Minibinder design against the tyrosine-protein phosphatase YwqE

The binder covers a helical patch of YwqE from Clostridium algoriphilum, where charged, polar and hydrophobic side chains mix, and part of a neighbouring loop rich in lysine and phenylalanine. All structures and outcomes here are computed by a prediction model, and none is measured in the lab.

Target sequence: MGEQINIISGLEVYINPTVPELYESGRIWCLNNKKYMLLELPMNQFPIYTEDVFYELRLQGVTPILAHPERNLEIMKNEALLESLINQGALAQLNSGSLRGRYGDKVQAFAKNLVNKNLIHVLGSDGHNISVRKPKIKESFEIVEKLNAALYNNIIINEKKILQGEDIEVLTIKDYKEKKSFSFFNIFKKK

Starting 64-residue binder: EDEALKKARASFRAFLADPGFDRQEQLYNLYARRGMLVDDFDVKDPAVAEFSAEVTAEIERVKQ

Predicted structure:
């Protein structure tokens, strides 16, 4: 668990409009050279090209994983931004430190909300202290288990599957159907 | 002619005829339609690629 992951943990790709071209030319690559790419947004922005970059990667067979969406200020203000990316085929990696309060109470509360709603598909390490990684990530998995046992059972194996290039099961977003049923997909097409 | 693709095109035409009022909700709908094309169809098929380009053009129009 994690020595190979630690070696390649620096493969978060900062989003920019040229990411799909960089991937096509081999200048950047997916996790373990499989099919999942970990992407990071600027902490204070949701760039206007984000959806297009994610779409272009998917055309090339790459499944984007958005890194630590709970630390993005625009997503915190408008969770629908994350929901939309997931509905168009992206995944999300929660920073495990967010659940433990490492980045403050607001980030922690939002991270727990994302866990409760099935808006997270994998836990990531906080990336900055390899020597304490294993005990701290275990604590974060225990928090997920207490909040959402179904999600816990789903995500406990997702990191391995992602690194191996295997498909994962994506759980339905909770409360999204109840709150967003009239704003989604085909609901307004014939009314 | 793929019946699933014809249904997706008809659904898209119905959306264009009555997209609703909120620009952001229109964009979320269009993004989901474009994502479905990658999930459910072969994007290398020229007919699928053409449809995907039509959805992308509408996304760009709504953004402006």
């Amino acid at each position: 668990m994690g020595e190979q992951i630690n070696i390649i943990s620096g493969l978060e790709v900062y989003i920019n409009p040229t990411v799909p071209e960089l991937y096509e030319s081999g200048r950047i690559w997916c996790l373990n050279n499989k099919k999942y790419m970990l992407l990071e947004l600027p902490m204070n922005q949701f760039p206007i090209y984000t959806e297009d970059v994610f779409y272009e990667l998917r055309l090339q067979g790459v499944t984007p994983i958005l890194a630590h969406p709970e630390r993005n200020l625009e997503i915190m203000k408008n969770e629908a931004l994350l929901e939309s990316l997931i509905n168009q085929g992206a995944l999300a990696q929660l920073n495990s430190g967010s659940l433990r309060g490492r980045y403050g109470d607001k980030v922690q509360a939002f991270a727990k909300n994302l866990v409760n709603k099935n808006l997270i598909h994998v836990l990531g390490s906080d990336g900055h202290n390899i020597s304490v990684r294993k005990p701290k990530i275990k604590e974060s998995f225990e928090i997920v288990e207490k909040l959402n046992a179904a999600l816990y059972n789903n995500i406990i194996i997702n990191e391995k599957k992602i690194l191996q290039g295997e498909d994962i099961e994506v759980l339905t977003i909770k409360d999204y159907k109840e709150k967003k049923s009239f704003s989604f997909f085909n609901i307004f097409k014939k009314k | 002619e793929d019946e699933a693709l014809k249904k997706a095109r008809a659904s898209f035409r119905a959306f264009l005829a009555d997209p609703g009022f909120d620009r952001q909700e229109q964009l979320y709908n269009l993004y989901a339609r474009r994502g479905m094309l990658v999930d459910d169809f072969d994007v290398k098929d020229p007919a699928v690629a053409e449809f995907s380009a039509e959805v992308t053009a509408e996304i760009e129009r709504v953004k402006q």

The binder initially engages mostly through its second helix. Its Y28 rests on target A80 and S84, and its Y31 on target E51 and Q88, while its R34 and D39 form salt bridges with target D52 and R58. Each mutant is made from the best design so far, the incumbent, and compared with it. All changes are in the binder.

The first mutant, K7->E/A32->E, is predicted to be very harmful. K7, in helix 1, has no steady contact to lose, whereas A32, in helix 2, lies against target F185. A carboxylate may be unwelcome beside that ring, but the mutant has no reliable placement, and the two changes cannot be separated.

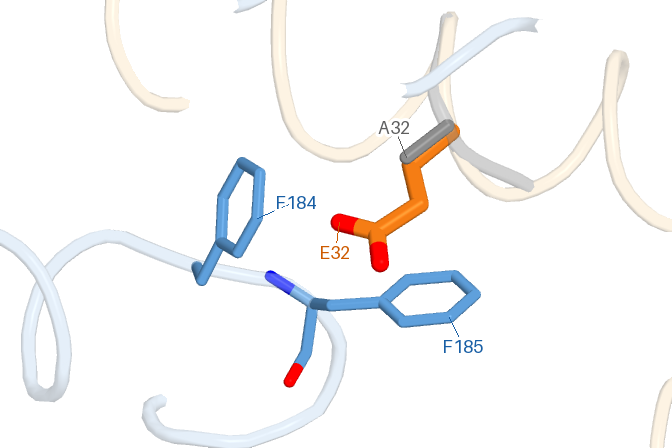
A32->E overlaid on the incumbent's pose near target F184 and F185, with the old side chain gray, the new one orange and target residues blue. In every panel, a dashed line is a polar contact in that particular model; the discussion ignores those that don't recur across predictions.

D40->A/A49->K comes out far ahead in the prediction. Neither original residue touches the target steadily. Now A40, in helix 2, meets target F188, while K49, in helix 3, still makes no lasting contact. Binder K7 also reaches target I187 and Y28 gains a hydrogen bond to target N78, although S52 loses its bond to target Y55. Trading a charge for a methyl group plausibly suits the phenylalanine, though it is not tested alone. This mutant becomes the incumbent.

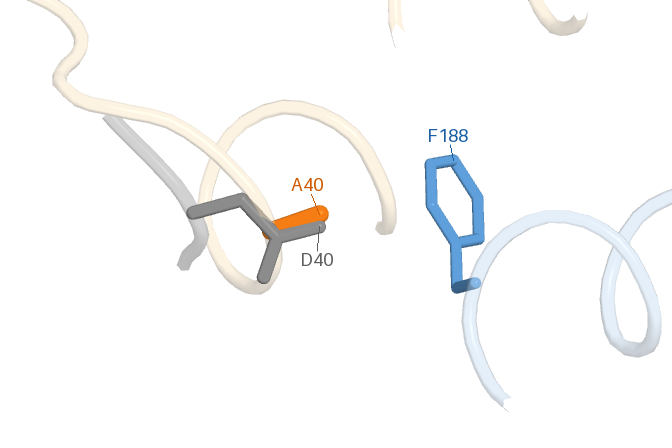
D40->A beside target F188.

A32->E/S52->R is predicted to be helpful. Position 32 leaves target F184 to hydrogen-bond with S84 and lie against N87. In helix 3, where serine only grazes target Y55, arginine is long enough to hydrogen-bond to it and cover both Y55 and L59. Binder A8 and S11 pick up target F184. Both changes are kept, and the first mutant's failure evidently does not rule out glutamate at 32 in other company.

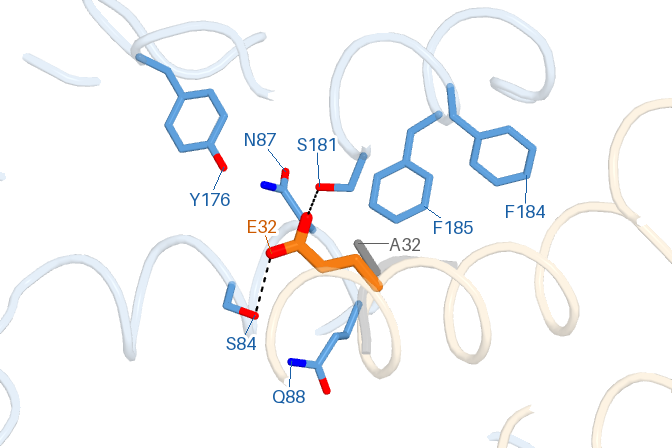
A32->E with target S84, N87, F184 and F185.

With Y28->V/Y31->S, the design falls far behind in the prediction and has no dependable docking position. In the incumbent, Y28 bonds to target N78 and covers A80, L81 and S84, and Y31 covers target E51 and Q88. The small replacements probably cannot fill the space of two aromatic rings.

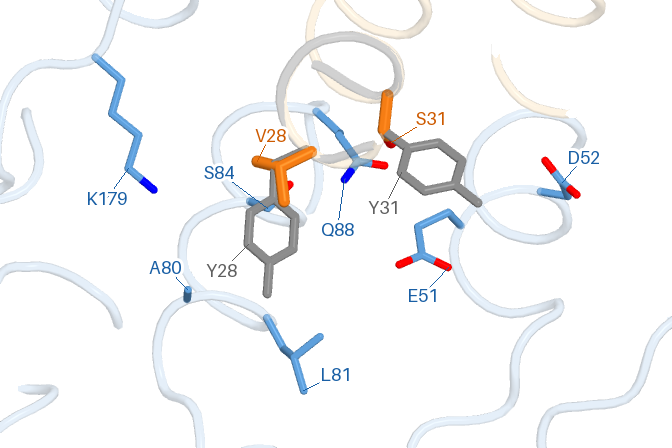
Y28->V/Y31->S overlaid on the incumbent's pose near target E51, A80, L81, S84 and Q88.

E32->Y/V43->L is predicted to do great harm. Tyrosine gives up the bond to target S84 and lies against N87, F182 and F185 instead, while binder Y28 loses target N78 and L81. The bulky ring may unsettle this stretch of helix. Position 43, in the loop after helix 2, touches target L59 with either side chain.

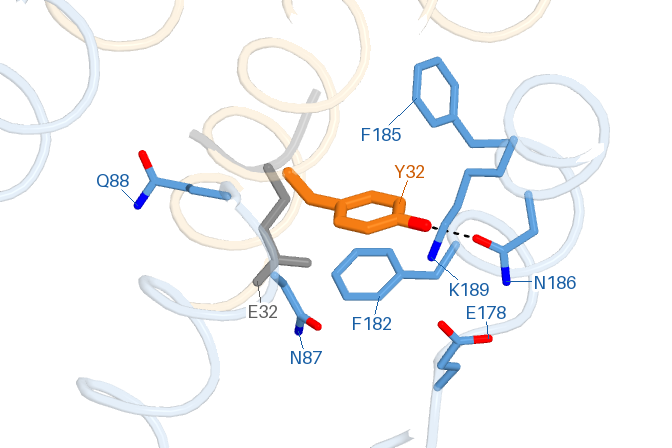
E32->Y among target N87, F182 and F185.

For E25->Q/Y31->D/R33->Y/R34->L, the predicted harm is severe, and no trustworthy complex emerges. These helix 2 changes remove the salt bridges from E25 to target K179 and from R34 to target D52, and replace R33, which lies on target F184. They also put an acid where Y31 meets target E51. Lost charge pairing and new repulsion are both plausible causes.

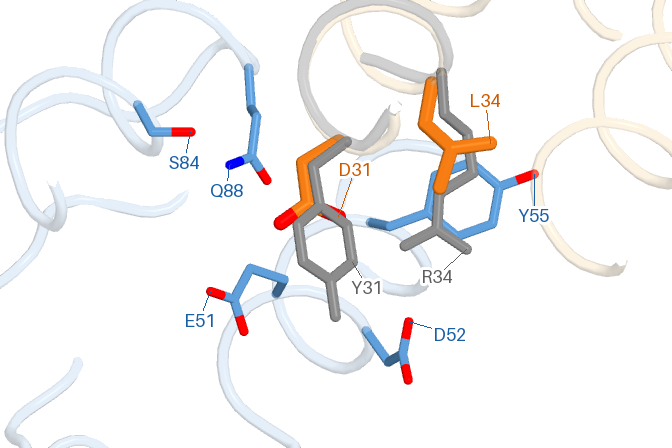
Y31->D/R34->L overlaid on the incumbent's pose near target E51, D52, Y55 and Q88.

N29->H/E60->L comes out behind in the prediction. Where N29, in helix 2, only brushes target K180 and S181, histidine hydrogen-bonds to the side chain and backbone of S181. Leucine removes a helix 3 acid close to target D52 and makes no steady contact itself. Both look favorable on paper, so the contacts do not explain the result.

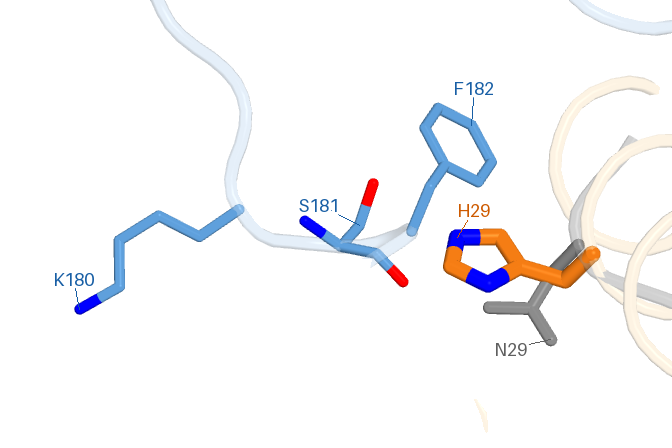
N29->H beside target K180, S181 and F182.

The prediction puts A8->W/E32->H far behind, without a credible binding position. A8, in helix 1, sits against target F184 and F188, where tryptophan may be too large. Histidine meanwhile replaces the glutamate bonded to target S84. Either change could be responsible.

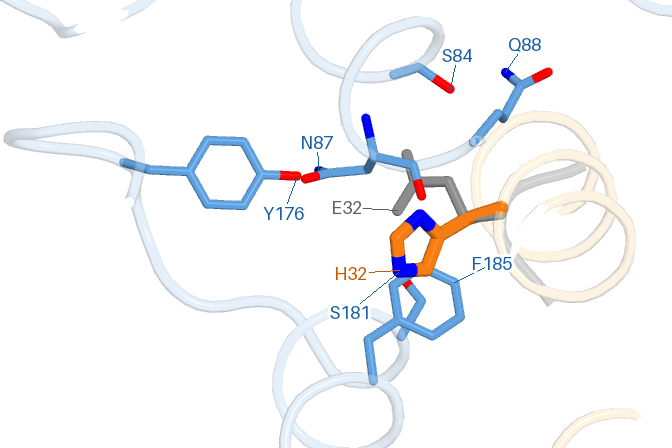
E32->H overlaid on the incumbent's pose near target S84, N87 and Q88.

S11->Y/D39->R is predicted to be strongly harmful. Position 11, in helix 1, moves from target F184 to I187. At 39, the salt bridge with target R58 gives way to glancing contacts with R58, N87 and K190, and binder G35 loses its backbone hydrogen bond to R58. Setting one arginine against another is the likelier problem.

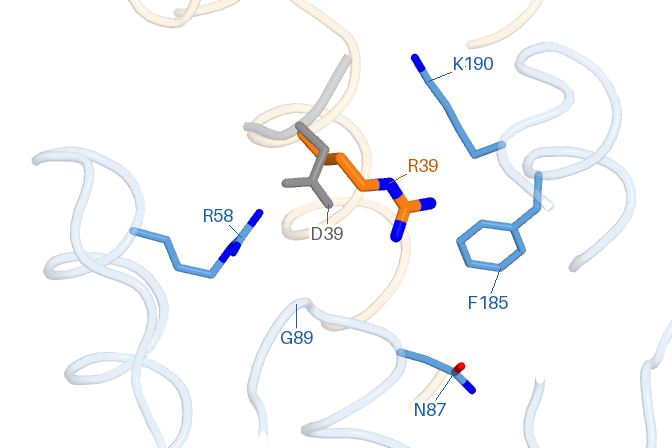
D39->R near target R58, N87 and K190.

S11->M/V43->M also finishes far behind in the prediction. Methionine at 11 keeps target F184 and adds S183 and I187, and methionine at 43 keeps target L59. The one loss is the packing of binder R52 against target Y55. Since V43 and R52 share L59, a longer residue at 43 might crowd the arginine, but the contacts hardly account for so large a drop.

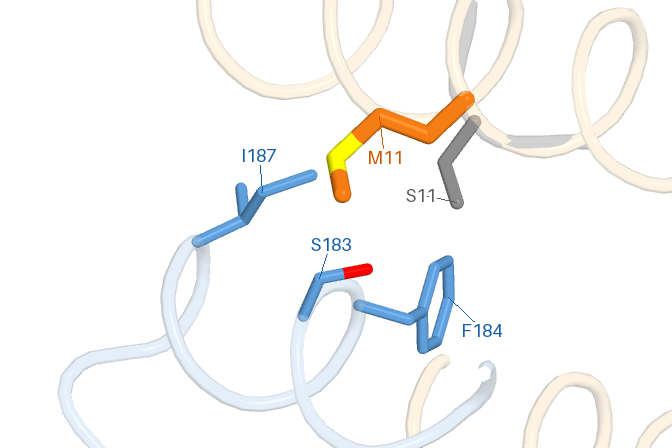
S11->M against target S183, F184 and I187.

Large predicted harm follows E32->N/M36->E/V43->T/R52->S. N32 trades target S84 and N87 for a backbone bond to F182. Position 36, in helix 2, leaves target F184, F185 and F188 to hydrogen-bond with S183 and the F184 backbone. T43 stays on target L59, but S52 scarcely reaches target Y55. The new polar bonds apparently do not repay the lost hydrophobic packing and older bonds.

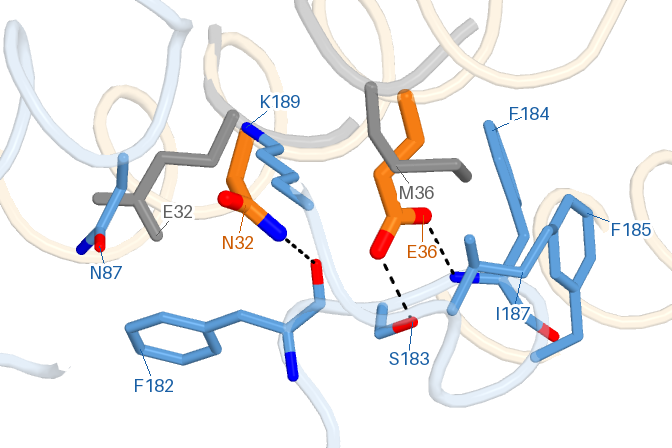
E32->N/M36->E near target N87, F182, S183, F184 and F185.

Y28->G/E32->D/A40->V/V43->L lands far behind in the prediction, with no convincing placement. Glycine removes the ring covering target A80, L81 and S84 and tends to weaken helices, and aspartate shortens the reach toward target S84. Larger side chains also replace those facing target F188 and L59. No single change can be blamed.

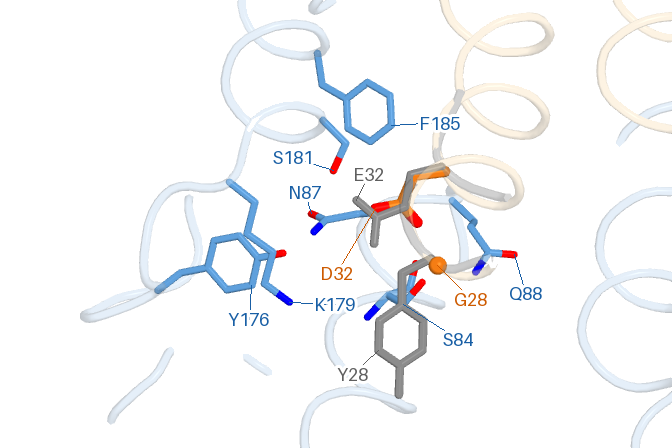
Y28->G/E32->D overlaid on the incumbent's pose near target S84, N87 and K179.

D2->S/K7->E/F15->L/R33->F comes out ahead in the prediction. Position 2 stays clear of the target, and E7 settles against target I187, which lysine only skims. In helix 1, L15 meets target F182 and F184, where phenylalanine has no steady contact. F33 keeps target F184 and adds F188. Binder D18 gains target F182, F21 gains K180, and G20 forms a backbone bond to K180, while A8 and S11 release F184 and M36 releases F185. The target loop seems to find a better hydrophobic seat, though credit belongs to the set. All four changes enter the incumbent.

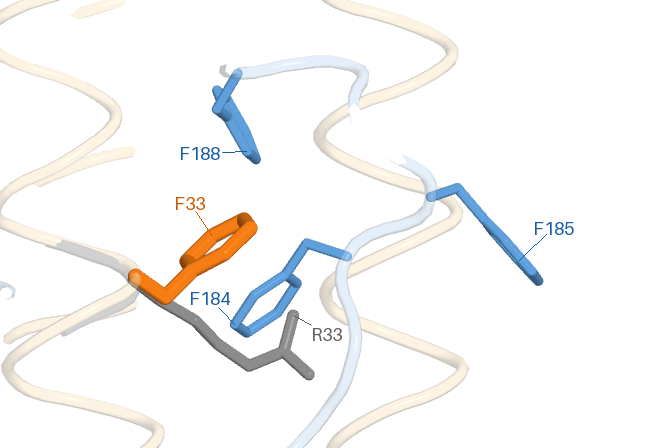
R33->F with target F184, F185 and F188.

F33->Y/R52->I is predicted to be very harmful, and the binder shifts position. Y33 lies on target F182 and F185 instead of F184 and F188. I52 still touches target Y55 but loses the hydrogen bond and L59. Binder L15 lets go of target F184, and D18 and G20 lose their hold on the loop. The added hydroxyl may fit poorly among the phenylalanines, though the loss of arginine could matter as much.

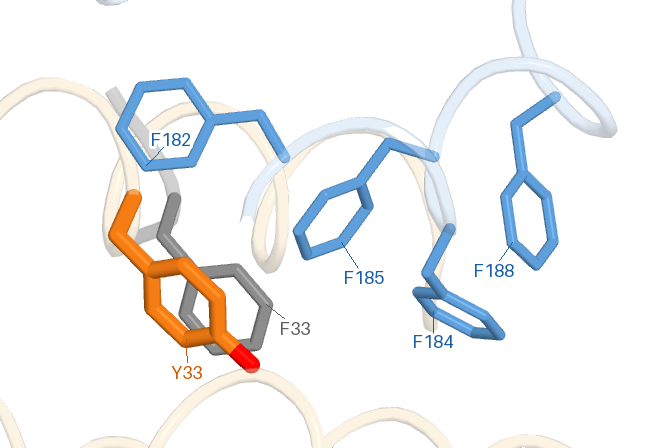
F33->Y among target F182, F184, F185 and F188.

L15->E/G20->V/L37->W/E60->H trails the incumbent by a wide margin in the prediction. E15 keeps target F182 and F184 and bonds to S183, V20 keeps the backbone bond to target K180, and H60 turns a like-charge approach to target D52 into a hydrogen bond. However, W37, in helix 2, loses leucine's contact with target F188, and binder Y28 loses target N78 and L81. Those losses, with a charge placed beside aromatic rings, may outweigh the gains.

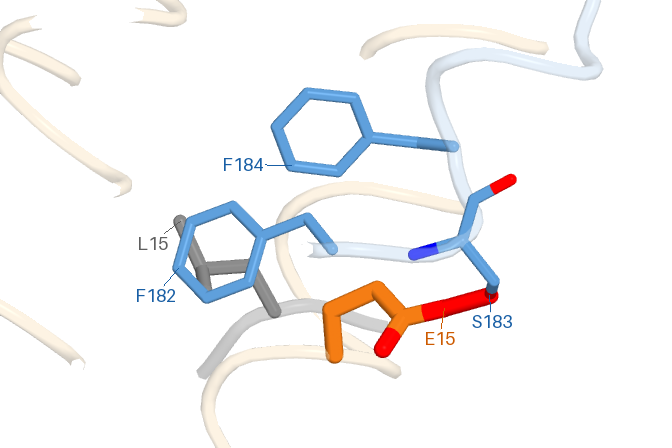
L15->E beside target F182, S183 and F184.

E32->N/R52->Q is predicted to be highly harmful. In the incumbent, E32 bonds to target S84 and now also forms a salt bridge with target K179, whereas asparagine only grazes S84, N87 and Q88. Glutamine likewise keeps just faint contact with target Y55 and L59, and binder Y28 loses target L81 and K179. The shorter, neutral amides appear unable to stand in for this pair.

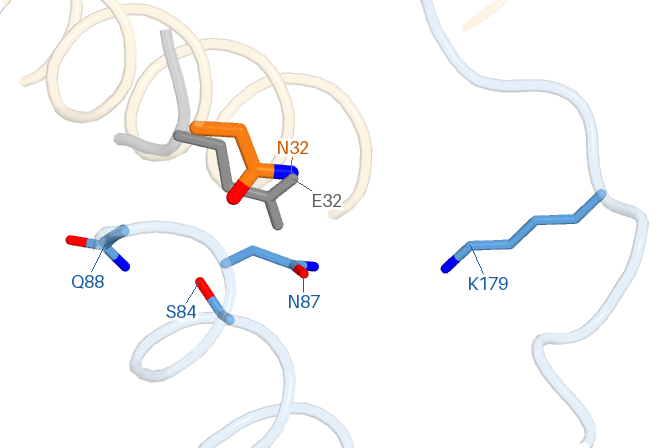
E32->N near target S84, N87, Q88 and K179.

The best design overall carries D2->S/K7->E/F15->L/A32->E/R33->F/D40->A/A49->K/S52->R. It comes out far ahead of the start in the prediction, with a confidently modelled interface.

Final binder: ESEALKEARASFRALLADPGFDRQEQLYNLYEFRGMLVDAFDVKDPAVKEFRAEVTAEIERVKQ

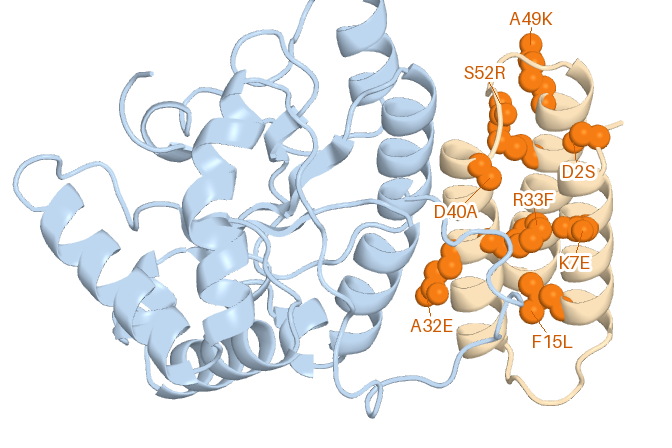
The whole final complex, with the target pale blue, the binder pale orange and side chains that differ from the start as orange spheres.

On the target's helices, the predictions favor tyrosines at binder 28 and 31, covering target A80 to S84 and E51 with Q88. They also favor long or charged partners: binder E32 for target S84 and K179, R34 for D52, D39 for R58, and R52 for Y55 and L59. Against target F182, F184 and F188, they favor a nonpolar surface formed by binder L15, F21, F33, M36, L37 and A40.

The predictions argue against shrinking the tyrosines, shortening E32 or R52, facing target R58 with a positive charge, and making the nonpolar surface polar. Added bulk at binder 8, 11 or 37 and replacements for V43 appear only in losing mutants, and extra hydrogen bonds do not guarantee a gain. Every mutant combines changes, so these preferences for individual positions remain inferences.